The target was protein acetyllysine N-acetyltransferase from Pseudomonadota.

Target sequence: MFDMSQFRRIVVLTGAGISAESGLSTFRDGGGLWDNHRIDEVATPEAFDLNPDLVQRFYNQRRRAATKAQPNAAHLCLAQVEPQCEHWTLVSQNVDDLHQRAGSQHVLSMHGQLDQYLCVNCHKEGNITGELSTQDVCPHCHKVATLRPRIVWFGEMPLYLDDIMTNLMACDLFVAIGTSGTVYPAAGFVEIAKRNKAHTVMLNLDGTDNLLFDKTITGQASQIVPAYFYDELGFKR

Starting nanobody, numbered sequentially along the chain: QVQLVESGGGLVQAEGSLRLSCLVSGDISFYLFMGWYRQAPGKQREFVARIYSDGSTEYADSVRGRFTISKDNSKKTLYLQMGSLQPEDTAVYYCRLMAMGDYWGQGTQVTVSS

A model of the two together, with the target as the first chain:
């Protein structure tokens, strides 16, 4: 391990922009649509109750797409930086496994993961190895048609909030990547980090009007993330 | 759908006190923080006080010791107790909830006469 950057406690938040560069569509494509479906058709508990077959097919398609996608240079950079930082927290809004496949060891997937199920009857979780259907039997409680994607839908509580808040209050650097700085969660996270005197940085395709970010770098995440962490902060490739 | 409604503003003499309330309506599963912000004519909106979900609080230096933020979860209400008011505290006060969205109230006018 060579000379560390000036920041010892780093929190990184990643959003749709990092996954989009690996070819994955998100709900931010076209004003509340996700792959040509309305949010209220596929991304609420009510949608699942109303049309579970449609919802399962939608997430099966998203799961297949995520399996075919490859981590990009931004994912790989963050995974390489993790062991070089004294206290590293990576929070992902994305539901794909690209950070994990790039080698990140500790990822807080705040909106859940496509490759996991949740049983609505017994509340146990597990891995999905293939597709999920309305005919599946829960391996824990044995009830039919109780498995849903382990995804945080609109109206549901995000995961890991206590850990996220604790790390934001303690960090000396907060970096938001591939997400809007003017809406939840980045707008709230930056306010928490800034009031605790962290340096705050936005790395995004577009700039931000949120003045709580001390620095904004615009460009493709696969280019600006390595440039920031390797070239500016001095982390070793 | 989440809505925030402030009340309790008005005209008060310097050194007086005022209590602002913010009623939160709608279905909220969680929040990061709630807070009060203010905007005087011709100035940028500024932070006044914040309360986090764990109950911890934070204040702007200009109001520390004079203002107290609190909440009543059963009534879904955020409060700002303002004491020792000065003409510089004159502003529109806004309630904020940072949760699955970033929600703001309509604002309530506080005017402190000298």
């Amino acid at each position: 391990m060579f000379d560390m950057s000036q920041f010892r406690r780093i929190v990184v938040l990643t959003g749709a922009g990092i996954s989009a560069e690996s070819g994955l569509s998100t709900f931010r494509d076209g004003g509340g649509l996700w792959d040509n479906h309305r949010i209220d058709e596929v991304a609420t508990p009510e949608a699942f109750d109303l049309n579970p077959d449609l919802v399962q097919r939608f997430y099966n398609q998203r799961r297949r797409a995520a399996t075919k996608a490859q981590p990009n240079a931004a994912h790989l950079c963050l995974a390489q930086v993790e062991p070089q930082c004294e206290h590293w927290t990576l929070v992902s809004q994305n539901v794909d496994d690209l950070h994990q496949r790039a080698g990140s060891q500790h990822v807080l997937s705040m909106h859940g993961q496509l490759d996991q199920y949740l049983c609505v009857n017994c509340h146990k979780e597990g891995n999905i190895t293939g597709e999920l259907s309305t005919q599946d039997v829960c391996p824990h409680c044995h009830k039919v048609a109780t498995l849903r994607p382990r995804i945080v839908w609109f109206g549901e509580m995000p995961l890991y909030l206590d850990d996220i808040m604790t790390n934001l209050m303690a960090c000396d650097l907060f970096v938001a990547i591939g997400t809007s700085g003017t809406v939840y969660p980045a707008a709230g996270f930056v306010e928490i980090a800034k009031r605790n005197k962290a340096h705050t940085v936005m790395l995004n395709l577009d700039g931000t009007d949120n003045l709580l970010f001390d620095k904004t770098i615009t460009g493709q995440a696969s280019q600006i993330v390595p440039a920031y962490f390797y070239d500016e902060l001095g982390f070793k490739r | 759908q989440v809505q925030l409604v402030e009340s309790g503003g008005g005209l008060v003499q310097a050194e007086g006190s005022l209590r602002l309330s913010c009623l939160v309506s709608g279905d909220i599963s969680f929040y990061l923080f709630m807070g009060w912000y203010r905007q005087a004519p011709g100035k940028q909106r500024e932070f006044v006080a914040r309360i986090y979900s764990d109950g911890s609080t934070e204040y702007a230096d200009s109001v520390r010791g004079r203002f107290t933020i609190s909440k009543d979860n059963s009534k879904k209400t955020l409060y700002l107790q303002m004491g020792s008011l000065q003409p510089e505290d004159t502003a529109v006060y806004y309630c904020r909830l940072m949760a699955m969205g970033d929600y703001w109230g309509q604002g309530t006018q506080v005017t402190v006469s000298s």

All structures and outcomes described here were predicted by computation, not measured in an assay.

## Variant 1: F30M, L32T and R50L

The first variant combined F30M and L32T in the binder's CDR1 with R50L in CDR2. F30 had rested against target residues M157, P158, L161 and Y184, and L32 against M165, Y184, G188 and F189, while R50 had formed a salt bridge with the target's E191. Together the substitutions made predicted binding far weaker than in the starting design. The variant could not be placed reliably on the target. Lost hydrophobic bulk and the lost charge pair were both plausible causes.

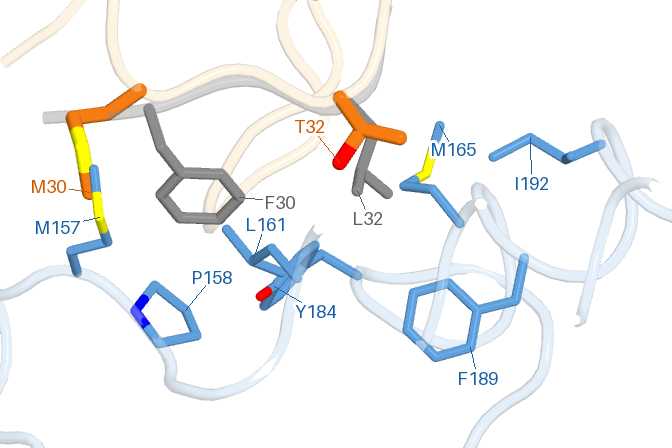
F30M and L32T, overlaid on the earlier pose, with old side chains in gray, new ones in orange and target residues, including M157, Y184 and F189, in blue. Each close-up shows one of several predicted models, with close polar atoms joined by dashes; a bond that most other predictions lack is treated as absent in the text.

## Variant 2: L32F, F33T and M98F

L32F, F33T and M98F altered three binder residues around the target's G188. L32 had also touched target residues M165, Y184 and F189, F33 had touched E191 and I192, and M98, in CDR3, had touched Y184 and A187. Grafting these substitutions onto the starting design greatly loosened its predicted grip. No dependable pose emerged. Two new rings may have crowded this patch, or threonine may have covered too little of it.

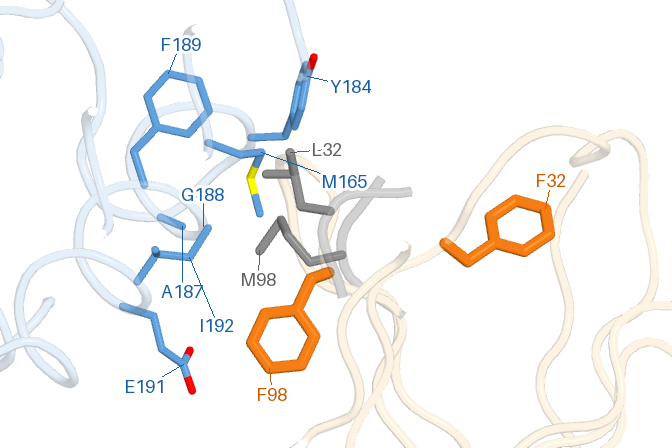
L32F and M98F, overlaid on the earlier pose, near target residues Y184, A187, G188 and F189.

## Variant 3: F30Y

F30Y added a hydroxyl to the CDR1 ring that had lain against the target's M157, P158, L161 and Y184. The variant was predicted to bind worse than the starting design and was dropped. Its contacts were uncertain, but a hydroxyl is costly to bury without a hydrogen-bond partner, and this largely nonpolar patch may have offered none.

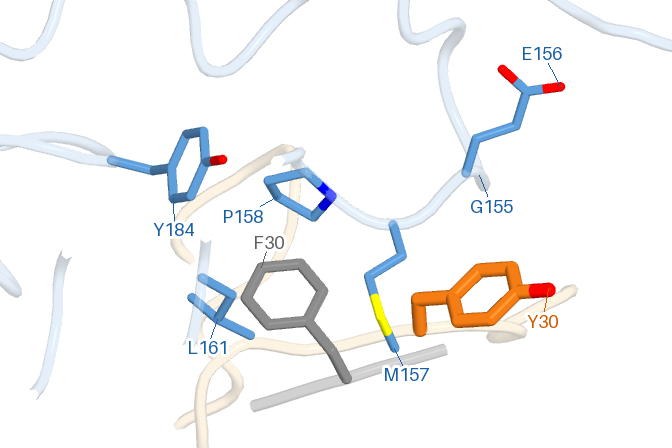
F30Y beside target residues M157, P158, L161 and Y184.

## Variant 4: Y52R

Y52R replaced a CDR2 tyrosine that had covered M165, M169 and I192 on the target's helices. Predicted binding moved sharply downward relative to the starting design. The new arrangement was unresolved, though a flexible, charged arginine was probably a poor substitute for a ring lying across hydrophobic side chains.

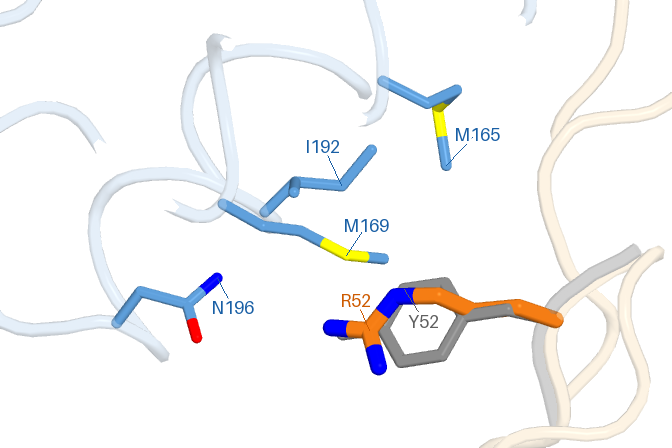
Y52R, overlaid on the earlier pose, near target residues M165, M169 and I192.

## Variant 5: F33Q, R50S and Y52R

Here Y52R was joined by F33Q and R50S. The binder's F33 had contacted target residues G188, E191 and I192, R50 had paired with E191, and Y52 had covered M165, M169 and I192. Swapped into the starting design, the set severely impaired modelled binding, and no trustworthy pose remained. Since Y52R had caused a large loss by itself, the result said little about its two companions.

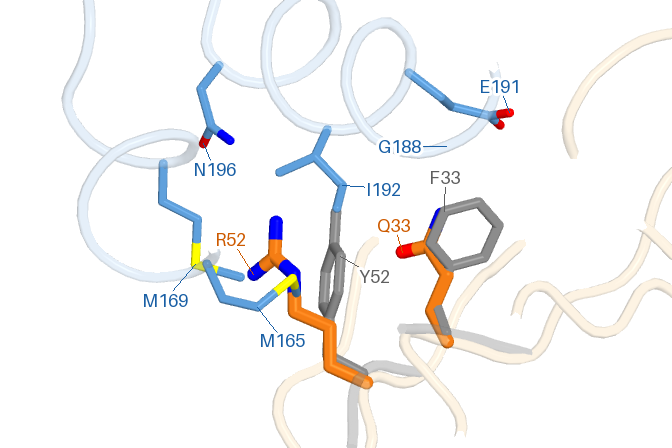
Y52R and F33Q, overlaid on the earlier pose, near target residues M165, M169, E191 and I192.

## Variant 6: F33W

F33W enlarged the CDR1 ring that had sat against the target's G188, E191 and I192. After this substitution, the binder was predicted to hold the target far more loosely than the starting design did. The tryptophan's contacts could not be established. Glycine lets a neighboring ring approach a helix closely, so the space at the target's G188 may have fitted phenylalanine with little to spare.

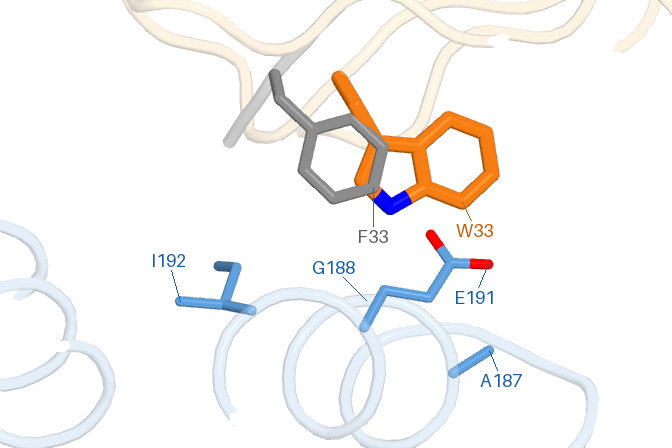
F33W beside target residues A187, G188, E191 and I192.

## Variant 7: R96Y

R96Y removed a CDR3 arginine that, like the binder's R50, had formed a salt bridge with the target's E191. It made computed binding much weaker than in the starting design. There was no reliable pose to inspect, but the loss suggested that a neutral, rigid ring could not replace a positive charge beside this carboxylate, even with R50 still present.

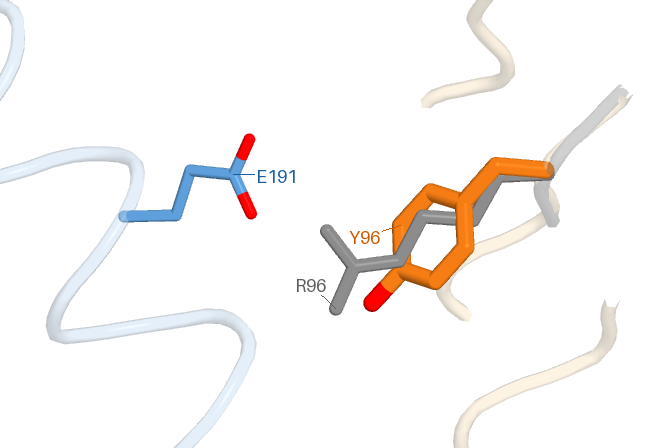
R96Y, overlaid on the earlier pose, near target residue E191.

## Variant 8: F30W, R50H and E58K

This variant carried F30W, R50H and E58K. On the target, F30 had met M157, P158, L161 and Y184, R50 had paired with E191, and E58, in CDR2, had leaned on R195. Grafted onto the starting design, the three greatly loosened its expected grip and left its placement uncertain. An oversized ring, a lost salt bridge and a lysine near a positive target residue could each have contributed.

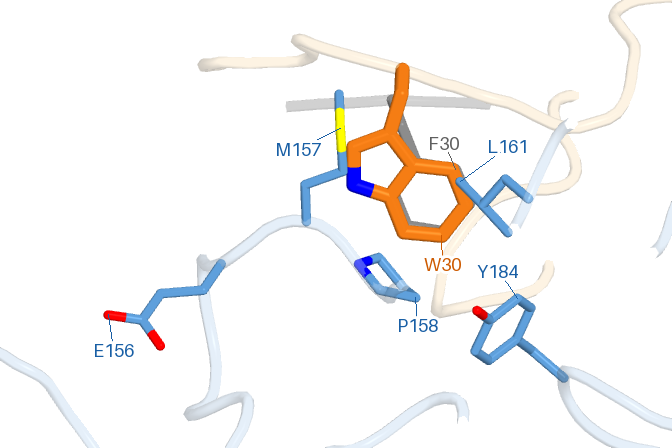
F30W, overlaid on the earlier pose, near target residues M157, P158, L161 and Y184.

## Variant 9: M100E

M100E put a carboxylate in CDR3, where methionine had touched the target's loop residues P158 and Y184. The variant was predicted to bind better than the starting design and became the best design so far. E100 formed a hydrogen bond to the backbone of the target's G155, and contact with the target's L161 passed from the binder's F30 to L32. Loops often leave backbone amides available to an acceptor, which may explain why glutamate suited this spot.

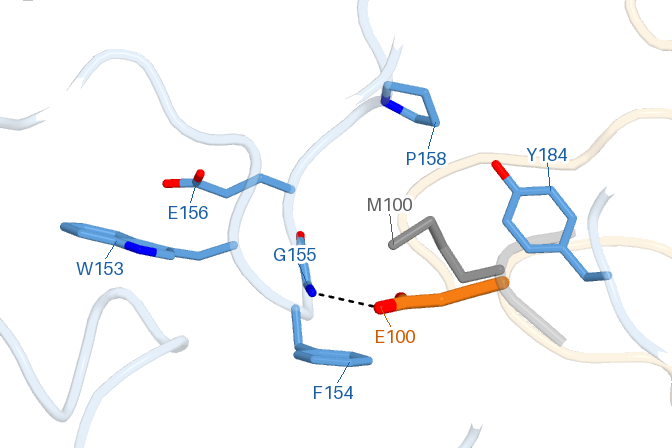
M100E beside target residues F154, G155, P158 and Y184.

## Variant 10: E58D

E58D shortened the acidic CDR2 side chain that had leaned on the target's R195. Relative to the best design so far, modelled binding moved upward, and the substitution was carried forward with M100E. D58 still lay against the same arginine, so the contacts did not explain the gain. A shorter side chain may have held its charge near that partner with less loss of freedom.

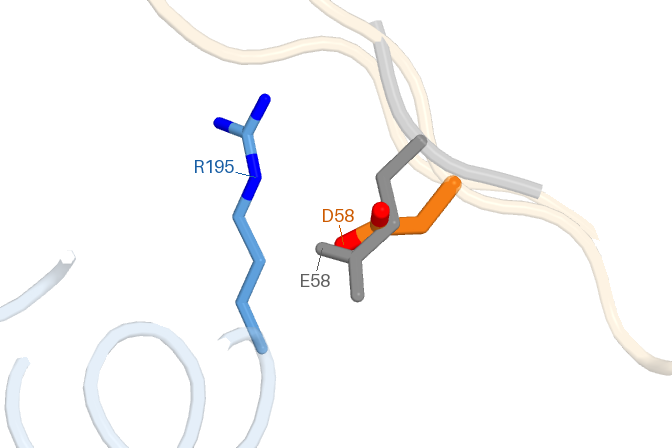
E58D beside target residue R195.

## Variant 11: D54N

D54N neutralized a CDR2 aspartate that had only grazed the target's M169. Swapped into the best design so far, it did not appreciably alter predicted binding and was not retained. N54 made no lasting contact with the target, consistent with a position at the margin of the interface in this design.

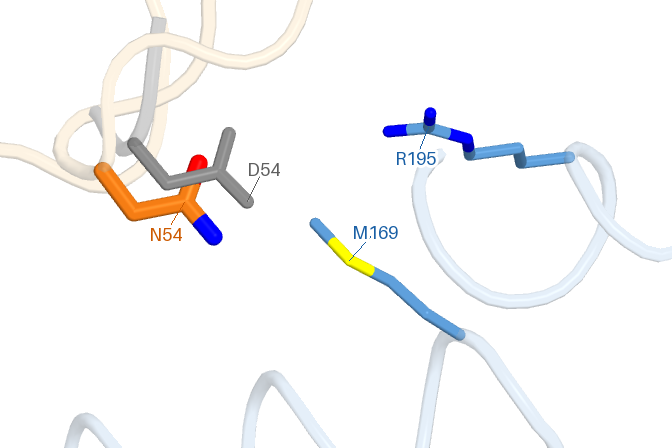
D54N with target residues M169 and R195.

## Variant 12: Y52G

Y52G removed the side chain of the CDR2 tyrosine, which by now rested on the target's M169, I192 and R195. Afterward, the binder was expected to hold on far more loosely than the best design so far. It adopted a different pose, in which G52 merely brushed the target's M157. As with arginine at this position, the loss suggested that the ring helped seat the binder on the helices.

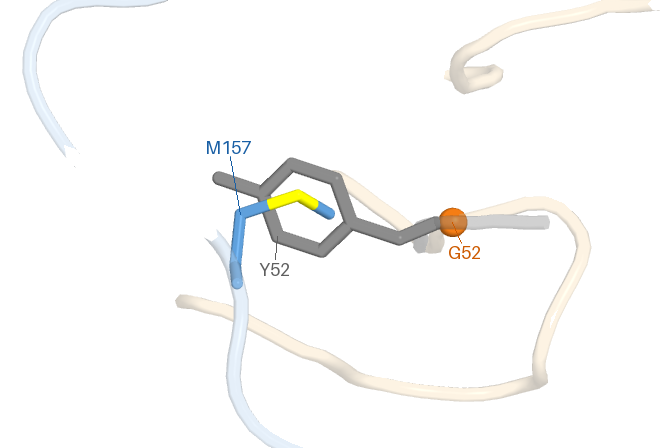
Y52G near target residue M157, with the earlier binder overlaid on the new pose.

## Variant 13: F33Y

F33Y added a hydroxyl to the binder ring that had contacted the target's G188, E191 and I192. It made predicted binding far weaker than in the best design so far. Y33 still touched the target's G188 and I192 and gained a hydrogen bond to E191, but the pose shifted, and the binder's Y52 and S56 lost their contacts with the target's R195. Accommodating the hydroxyl apparently cost more than the new bond returned. Like F33W, this pointed to a site with little spare room.

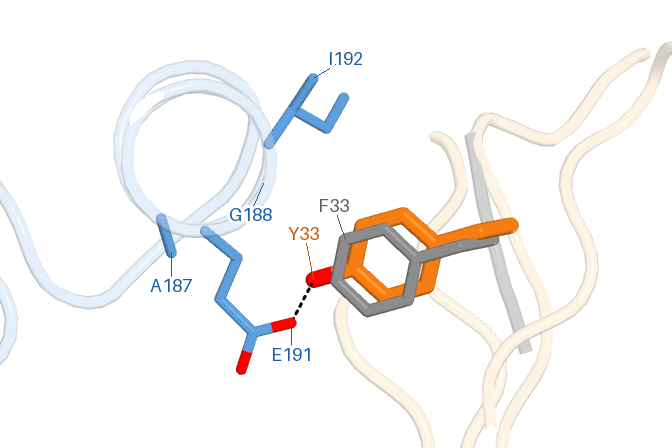
F33Y beside target residues A187, G188, E191 and I192.

## Variant 14: Y52H, D54S and S56D

Y52H, D54S and S56D all lay in CDR2. On the target, Y52 had covered M169, I192 and R195, D54 had grazed M169, and S56 had formed a hydrogen bond with R195. Grafting the set onto the best design so far loosened its computed grip. H52 kept the target's M169 and I192 but lost R195, S54 found no stable partner, and D56 only skimmed the target's M169. Reduced contact with the arginine was a likely cause, although no single substitution could be blamed.

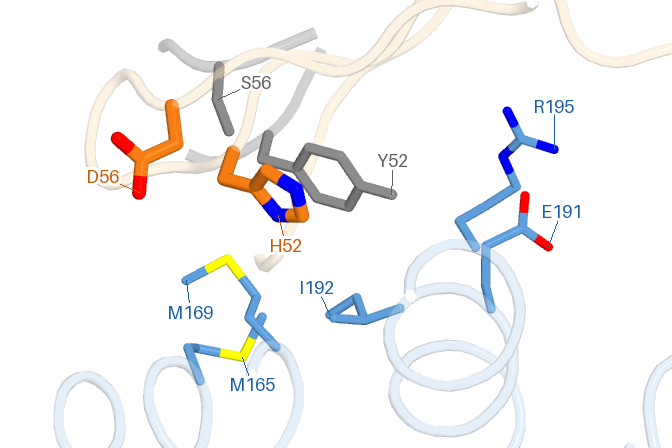
Y52H and S56D with target residues M169, I192 and R195.

## Variant 15: S53I, D54N and M98E

S53I and D54N in CDR2 were combined with M98E in CDR3. S53 and D54 had made only glancing contact with the target's M165 and M169, respectively, while M98 had lain against its Y184, A187 and G188. The variant was predicted to bind better than the best design so far, and all three substitutions were kept.

I53 settled against the target's L161 and M165, and N54 touched its D162 and M165 and formed a hydrogen bond with T166. E98 retained only the target's G188. Elsewhere, the target's R195 exchanged the binder's Y52 and S56 for contact with F47 and a backbone hydrogen bond with Y59. S56 now met the target's M169, and F33 lost touch with its G188. Broader coverage of the helix by CDR2 plausibly helped, but the contributions could not be separated. D54N had been neutral alone, so its new contacts seemed to depend on the accompanying substitutions.

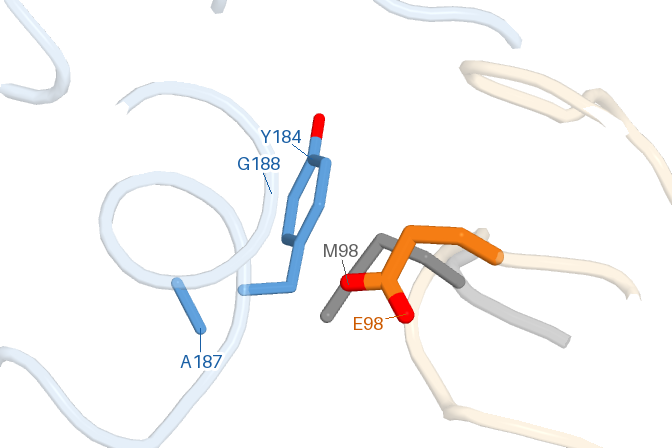
M98E beside target residues Y184, A187 and G188.

## Variant 16: F33R

F33R introduced a positive charge where the CDR1 ring had touched the target's E191 and I192. Predicted binding fell steeply relative to the best design so far, and no credible pose was found. Any attraction to the target's glutamate presumably failed to make up for the lost fit of phenylalanine against the isoleucine.

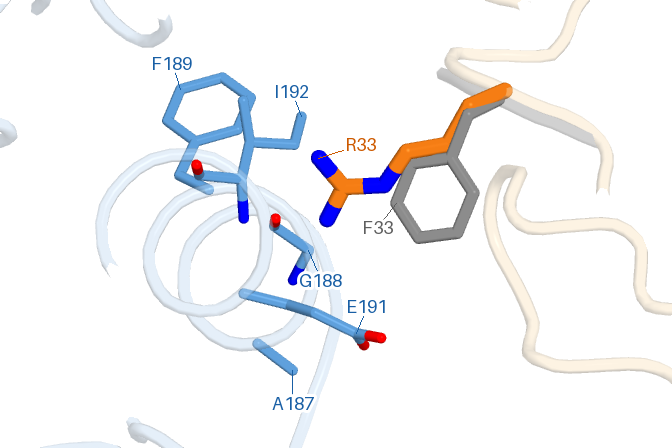
F33R, overlaid on the earlier pose, near target residues G188, E191 and I192.

## Variant 17: L32S, Y52L and D58N

L32S, Y52L and D58N spanned CDR1 and CDR2. On the target, L32 had contacted Y184, G188 and F189, Y52 had covered M169 and I192, and D58 had by this stage formed a salt bridge with R195. Swapped into the best design so far, the substitutions severely impaired expected binding. The new contacts were indeterminate, and the loss could have come from reduced hydrophobic contact, the missing charge or both.

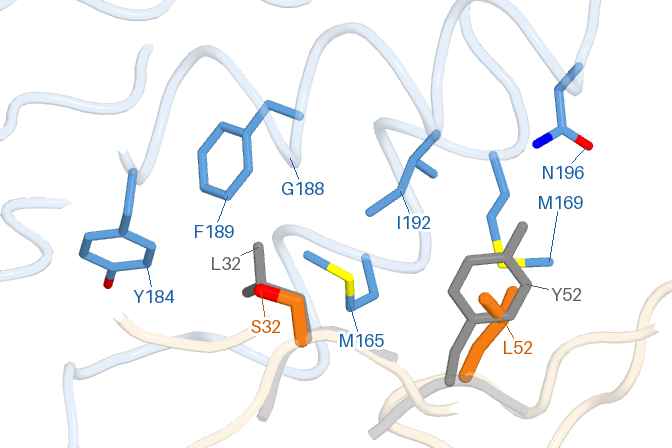
L32S and Y52L, overlaid on the earlier pose, near target residues M169, Y184, F189 and I192.

## The final design and the target's preferences

The best design overall was variant 15, which carried S53I, D54N, E58D, M98E and M100E. It was predicted to bind far better than the starting design, and its interface was modelled with confidence.

Final sequence: QVQLVESGGGLVQAEGSLRLSCLVSGDISFYLFMGWYRQAPGKQREFVARIYINGSTDYADSVRGRFTISKDNSKKTLYLQMGSLQPEDTAVYYCRLEAEGDYWGQGTQVTVSS

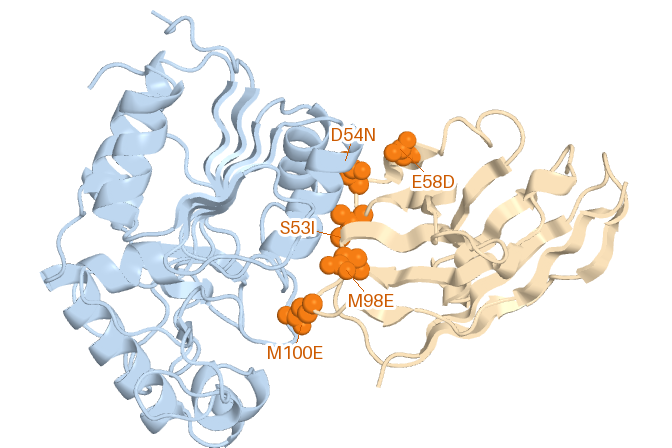
The whole final complex, with the target in pale blue, the binder in pale orange and side chains that differ from the start as orange spheres.

The predictions favored a closely fitted hydrophobic center. The binder's F30 lay on the target's M157, P158, L161 and Y184, L32 on its Y184, G188 and F189, F33 on its E191 and I192, and Y52 on its M169 and I192. Single substitutions supported phenylalanine at binder positions 30 and 33 and tyrosine at 52. The case for leucine at 32 was less direct, since it was changed only in combination.

Two target charges called for complementary partners. E191 formed salt bridges with the binder's R50 and R96, of which only R96 was tested alone, and a hydrogen bond with framework residue Y37. The target's R195 paired with binder position 58, where aspartate was favored over glutamate, although the binder's R64 left a like charge nearby.

The predicted gains came around this center. Glutamate was preferred to methionine at binder position 100, though in the final design it lay against the target's Y184 and no longer bonded to G155. A hydrophobic I53, a hydrogen-bonding N54 and an acidic E98 were favored as a group. The predictions argued against enlarging the central phenylalanines or adding hydroxyls to them, placing arginine at binder positions 33 or 52, removing the ring at 52, and giving up positive charge beside the target's E191.